Substitutions in a minibinder against a Streptomyces C40 family peptidase

The target was a C40 family peptidase from Streptomyces.

Target sequence: LGDDSSASGRAAAAFSAAQSKIGSPYVYGASGPSSYDCSGLTSWAYAQAGVSIPRTSEAQAGIGTRLTRSQLQVGDLVFFFNDLHHVGLYAGNGQILHAPRTGTVVRYESMDTIGGPFMFGVRV

Starting binder sequence: MRIVMRDINGKVAMVFANEEDRERVREIAKEVGEEEEFKEFLSKPIKDKREAGKLAQKLYKILQEKGVDVIIEG

All structures and binding effects described here were predicted by computation, not measured in a laboratory.

Round 1 tried M5V in the binder's first strand, where Met5 lay against target Tyr28. The predicted result was a loss of binding relative to the starting design. Val5 still met Tyr28, but nearby contacts shifted, and binder Asp7 lost its hydrogen bond to target Thr56. A short, branched side chain may fit the ring less well than flexible methionine.

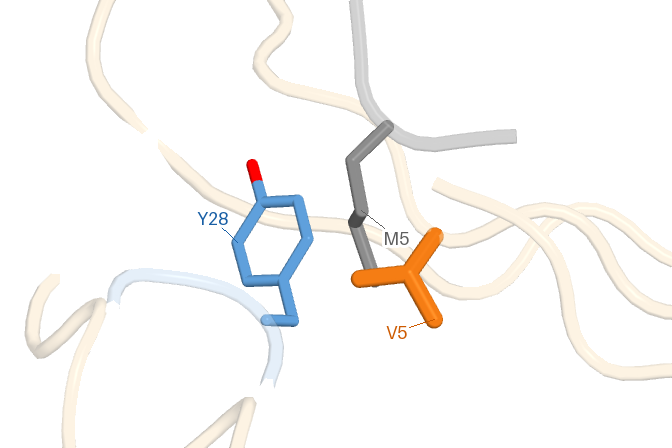
M5V beside target Tyr28, with the old side chain in gray, the new one in orange and the target in blue. Dashes in these pictures mark polar contacts in a single prediction; the discussion ignores those that don't recur across predictions.

Round 2 combined Y60L in the third helix with E73Q in the third strand. Binder Tyr60 had rested on target Thr102, and binder Glu73 had hydrogen-bonded to target His85. Predicted binding was essentially unchanged. Leu60 only grazed Thr102, while Gln73 lay against target His85 and Arg101 without the hydrogen bond. New contacts from binder Lys49 and Ile72 to target Tyr28 may have offset these losses.

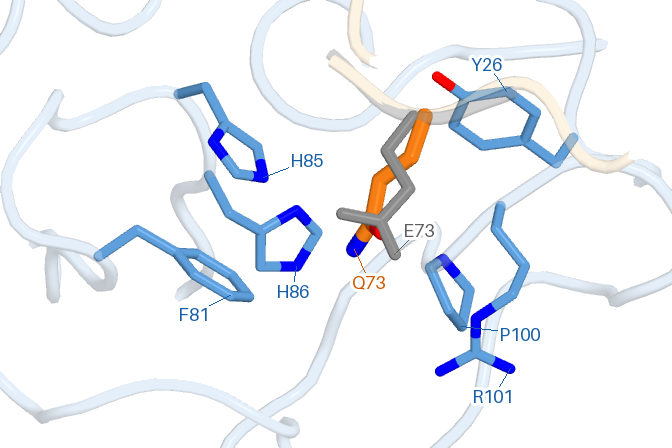
E73Q with target Tyr26, Phe81, His85 and Arg101.

Round 3 made Y60R alone, replacing the ring that sat on target Thr102. With it in place, the binder was predicted to underperform the starting design. Arg60 still reached Thr102, so the contacts did not explain the drop, though a positive charge may be unwelcome near target Arg101.

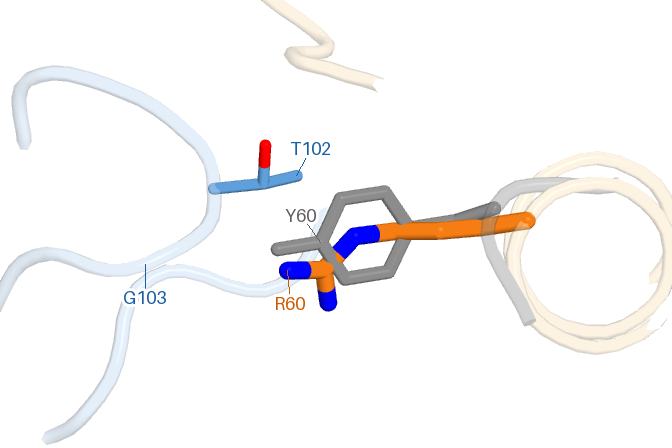
Y60R with target Thr102 and Gly103.

Round 4 tested E73S, removing the carboxylate that hydrogen-bonded to target His85. Set against the starting design, the variant was modelled as an equivalent binder. Ser73 touched target Arg101 instead, and binder Arg2 gained contact with target Phe81. The bond to His85 seemed dispensable in this background.

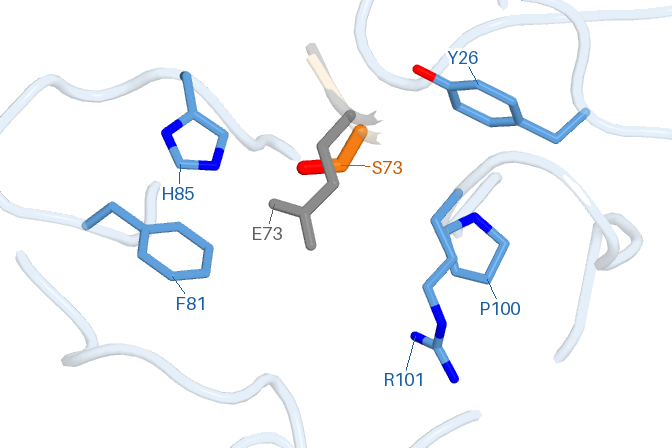
E73S with target Phe81, His85, Pro100 and Arg101.

Round 5 paired M5Q with I71V. Binder Met5 had contacted target Tyr28, and binder Ile71, in the third strand, had leaned on target Arg101. The pair made for a far worse predicted binder, which could not be placed reliably on the target. A polar amide may be a poor substitute for methionine against an aromatic ring, but the two effects were not separated.

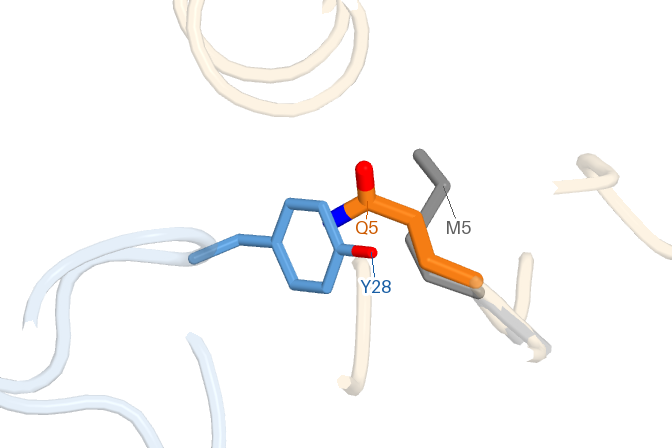
M5Q laid onto the earlier design's pose, with target Tyr28.

Round 6 introduced G74H at the binder's C-terminus, where the glycine backbone hydrogen-bonded to target Tyr26. The computed result was a large loss of binding relative to the starting design, and no dependable binding mode emerged. The end of the chain probably had too little room for a histidine ring.

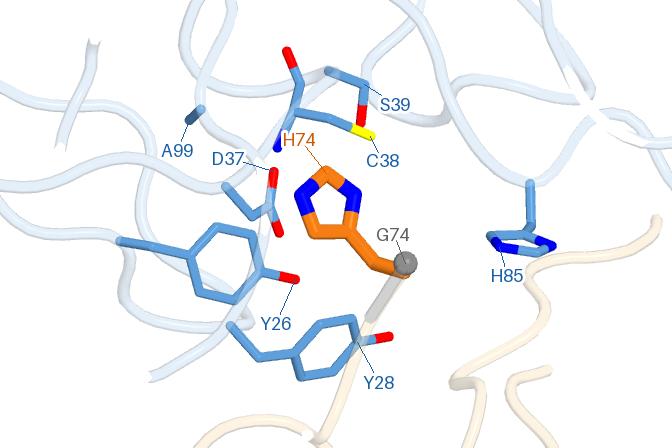
G74H laid onto the earlier design's pose, with target Tyr26, Tyr28, Cys38 and His85.

Round 7 combined G53D and I71D. Binder Gly53, in the third helix, had only brushed target Tyr28, while binder Ile71 lay against target Arg101. Predicted binding increased, and this variant became the best design so far, with both substitutions carried forward. Asp53 settled against target Val27 and Tyr28 and hydrogen-bonded to the Tyr28 backbone. Asp71 kept the contact with Arg101 and added a salt bridge, and binder Glu73 formed one with the same arginine. Binder Arg2 also gained contact with target Phe81, while binder Asp7 lost its hydrogen bond to target Thr56. Giving a backbone group a partner and pairing arginine with acids were both plausible benefits, but neither substitution was tested alone.

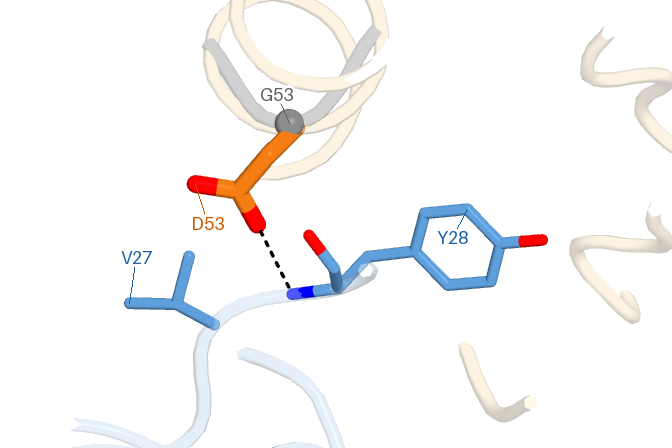
G53D with target Val27 and Tyr28, the old binder laid onto the new pose.

Round 8 made Q57K in the third helix, where Gln57 now only skimmed target Val27 and Thr102. With Q57K in place, the binder was predicted to outbind the best design so far, and the substitution was carried forward. Lys57 made only glancing contact with target Tyr26, Val27 and Thr102, which left the gain unexplained.

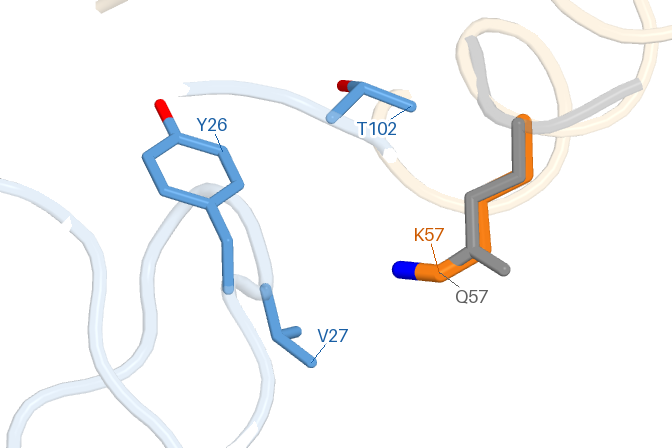
Q57K with target Tyr26, Val27 and Thr102.

Round 9 tried D7E with Y60W. Binder Asp7, in the first strand, had lightly touched target Tyr28 and Thr56, and binder Tyr60 had rested on target Thr102. Set against the best design so far, the variant was an equivalent binder in the prediction, and it was not kept. Glu7 remained peripheral, while Trp60 covered target Gly103 as well as Thr102, apparently to little benefit.

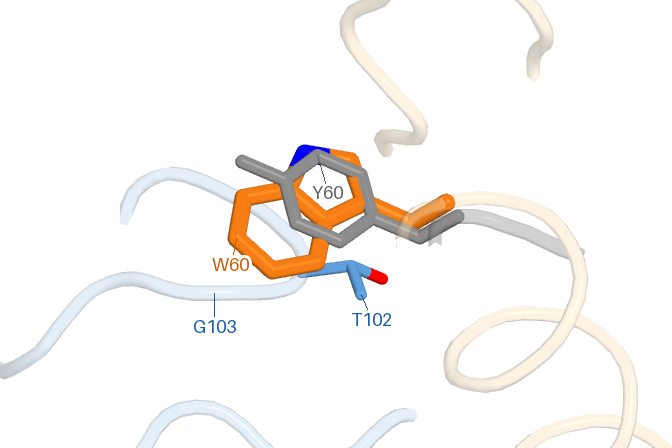
Y60W with target Thr102 and Gly103.

Round 10 combined V12P and Y60R. Binder Val12, in the second strand, had sat against target Tyr28, and binder Tyr60 against target Thr102. Together they made for a much worse predicted binder, with no well-defined position on the target. Proline lacks the backbone NH used in strand pairing and may have disturbed the sheet, but Y60R had already been unfavorable alone and could have shared the blame.

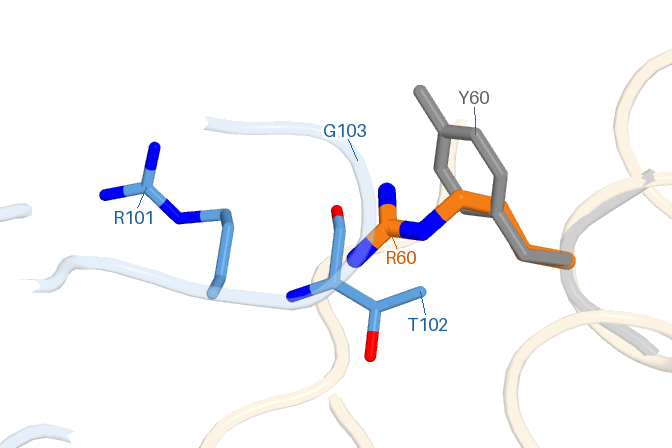
Y60R laid onto the earlier design's pose, with target Arg101, Thr102 and Gly103.

Round 11 tested E73D, shortening the side chain that hydrogen-bonded to target His85 and formed a salt bridge with target Arg101. The predicted result was a large loss relative to the best design so far. Asp73 kept both polar interactions but lay against His85 rather than Arg101. The shorter reach may have strained the arrangement, although the contacts hardly accounted for so large a drop. Length alone was unlikely to be the reason, since serine had been tolerated here before Asp71 was present.

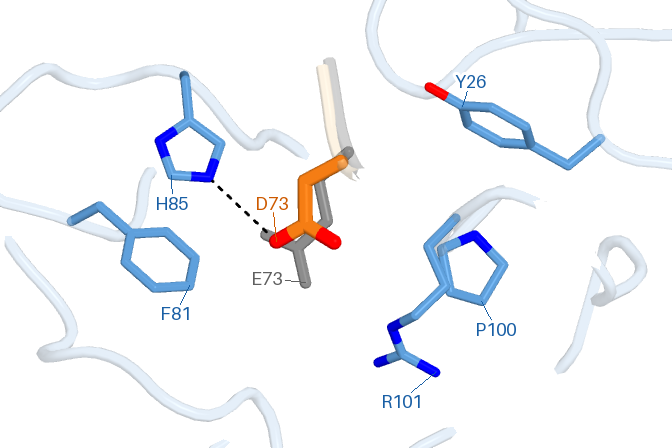
E73D with target Tyr26, Phe81, His85 and Arg101.

Round 12 made Y60W by itself, enlarging the ring that met target Thr102. The predicted change in binding was negligible, and Tyr60 stayed. Trp60 again extended over target Thr102 and Gly103, suggesting that this patch had room for a larger ring but did not reward it.

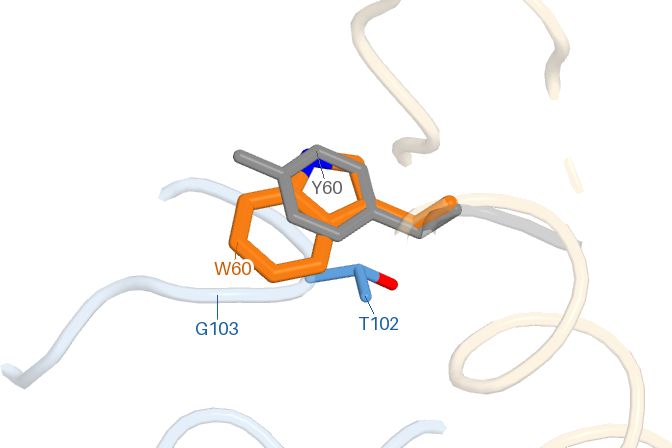
Y60W beside target Thr102 and Gly103.

Round 13 introduced A29L in the first helix, where Ala29 had no lasting contact with the target. With A29L in place, the binder was predicted to match the best design so far, and the alanine was retained. Leu29 made no consistent contact either, which probably explained the lack of effect.

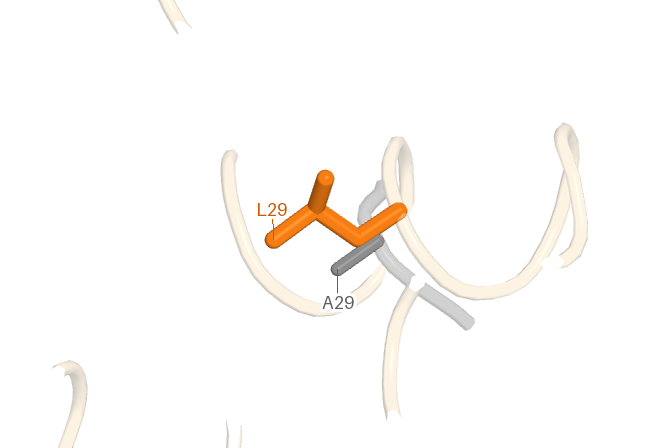
A29L, with no target residue near enough to be drawn.

Round 14 tried R2A in the first strand. Binder Arg2 had lain against target Phe81 and hydrogen-bonded to the backbone of target Gly115. Set against the best design so far, the variant was computed to be a far weaker binder, and its placement became uncertain. Alanine has neither arginine's reach nor its side-chain hydrogen-bond donors, so an anchor was likely lost.

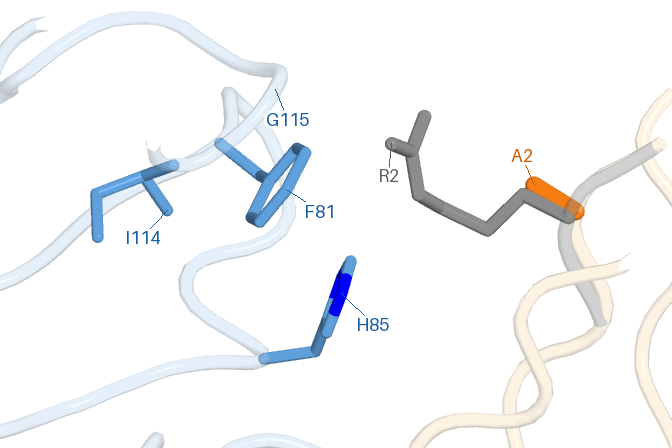
R2A laid onto the earlier design's pose, with target Phe81, His85, Ile114 and Gly115.

Round 15 paired D7E with V12I. Binder Asp7 had grazed target Tyr28 and Thr56, and binder Val12 had rested on that same tyrosine. The pair made for a worse predicted binder. Glu7 and Ile12 kept the same partners, so the contacts offered no explanation. Because D7E had been tolerated in round 9, crowding by the extra methyl group of isoleucine was a plausible but unproven cause.

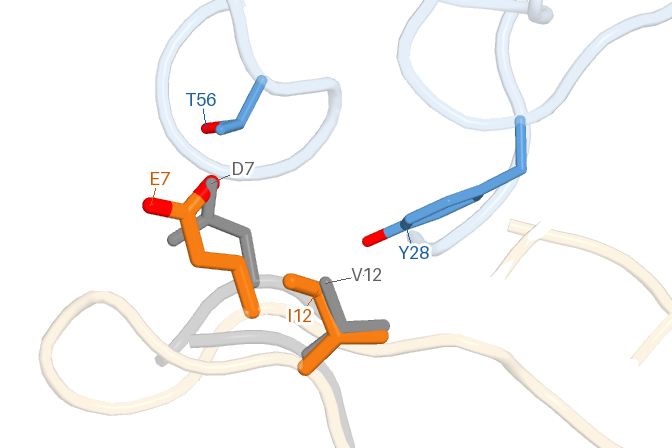
D7E and V12I with target Tyr28 and Thr56.

Round 16 combined D7E, at the fringe of target Tyr28 and Thr56, with A29L, at a position without a regular target partner. The computed result was parity with the best design so far, and neither was kept. Glu7 still made only slight contact and Leu29 none that persisted, consistent with both positions contributing little.

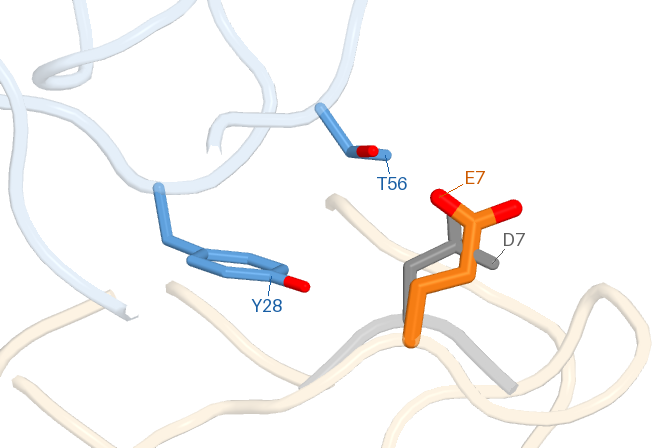
D7E with target Tyr28 and Thr56.

Round 17 made M5T, replacing the methionine that lay on target Tyr28. Predicted binding decreased sharply, and no reliable complex was obtained. Threonine resembles valine in shape but carries a hydroxyl. Taken with the valine and glutamine variants of the starting design, this suggested that the position needed both length and nonpolar character.

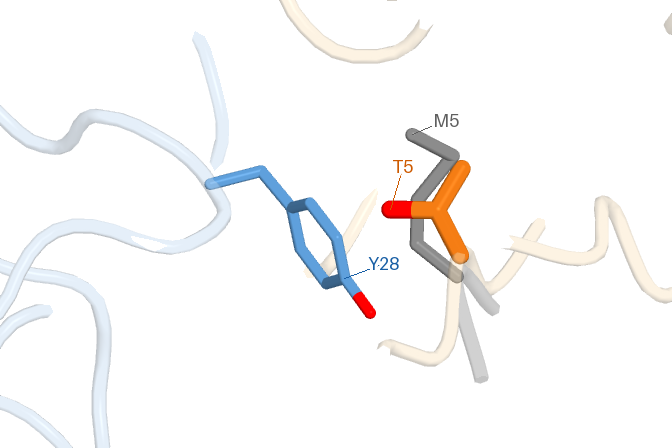
M5T laid onto the earlier design's pose, with target Tyr28.

The best design overall came from round 8 and carried G53D, Q57K and I71D. It was predicted to bind far better than the starting design, with a confidently modelled interface.

Final binder sequence: MRIVMRDINGKVAMVFANEEDRERVREIAKEVGEEEEFKEFLSKPIKDKREADKLAKKLYKILQEKGVDVDIEG

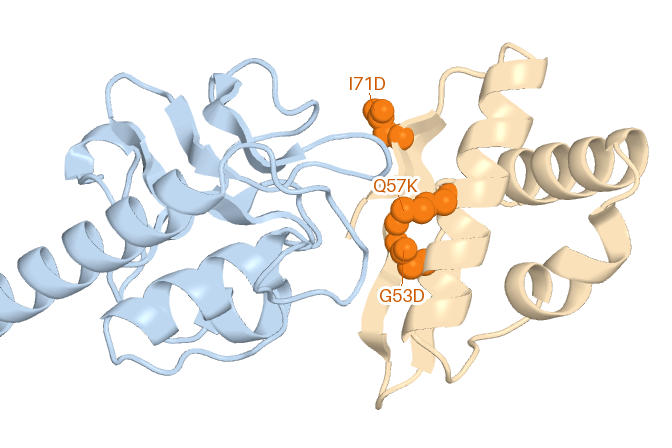
The final complex, with the target in pale blue, the binder in pale orange and the side chains that differ from the start as orange spheres.

The predictions favored a binder that surrounded target Tyr28, with a long nonpolar Met5, a compact Val12 and an Asp53 that reached the tyrosine's backbone. They also favored binder Asp71 and Glu73 as acidic partners for target Arg101, although the gain from Asp71 was never separated from that of Asp53. Binder Arg2 appeared to be an anchor at target Phe81 and Gly115, and lysine was preferred to glutamine at binder position 57 for reasons that remained unclear. Binder position 60 accepted tyrosine, tryptophan or, in a paired substitution, leucine near target Thr102. Binder Val4 against target His85, and backbone hydrogen bonds from binder Ile72 to target Thr102 and from binder Gly74 to target Tyr26, completed the interface.

On the binder, the predictions disfavored short or polar side chains at position 5, alanine at 2, arginine at 60, aspartate at 73 and a bulky histidine at 74. Proline and isoleucine at position 12 also looked unfavorable, though each was tried only in a pair. The substitutions tried at positions 7 and 29 offered no predicted benefit.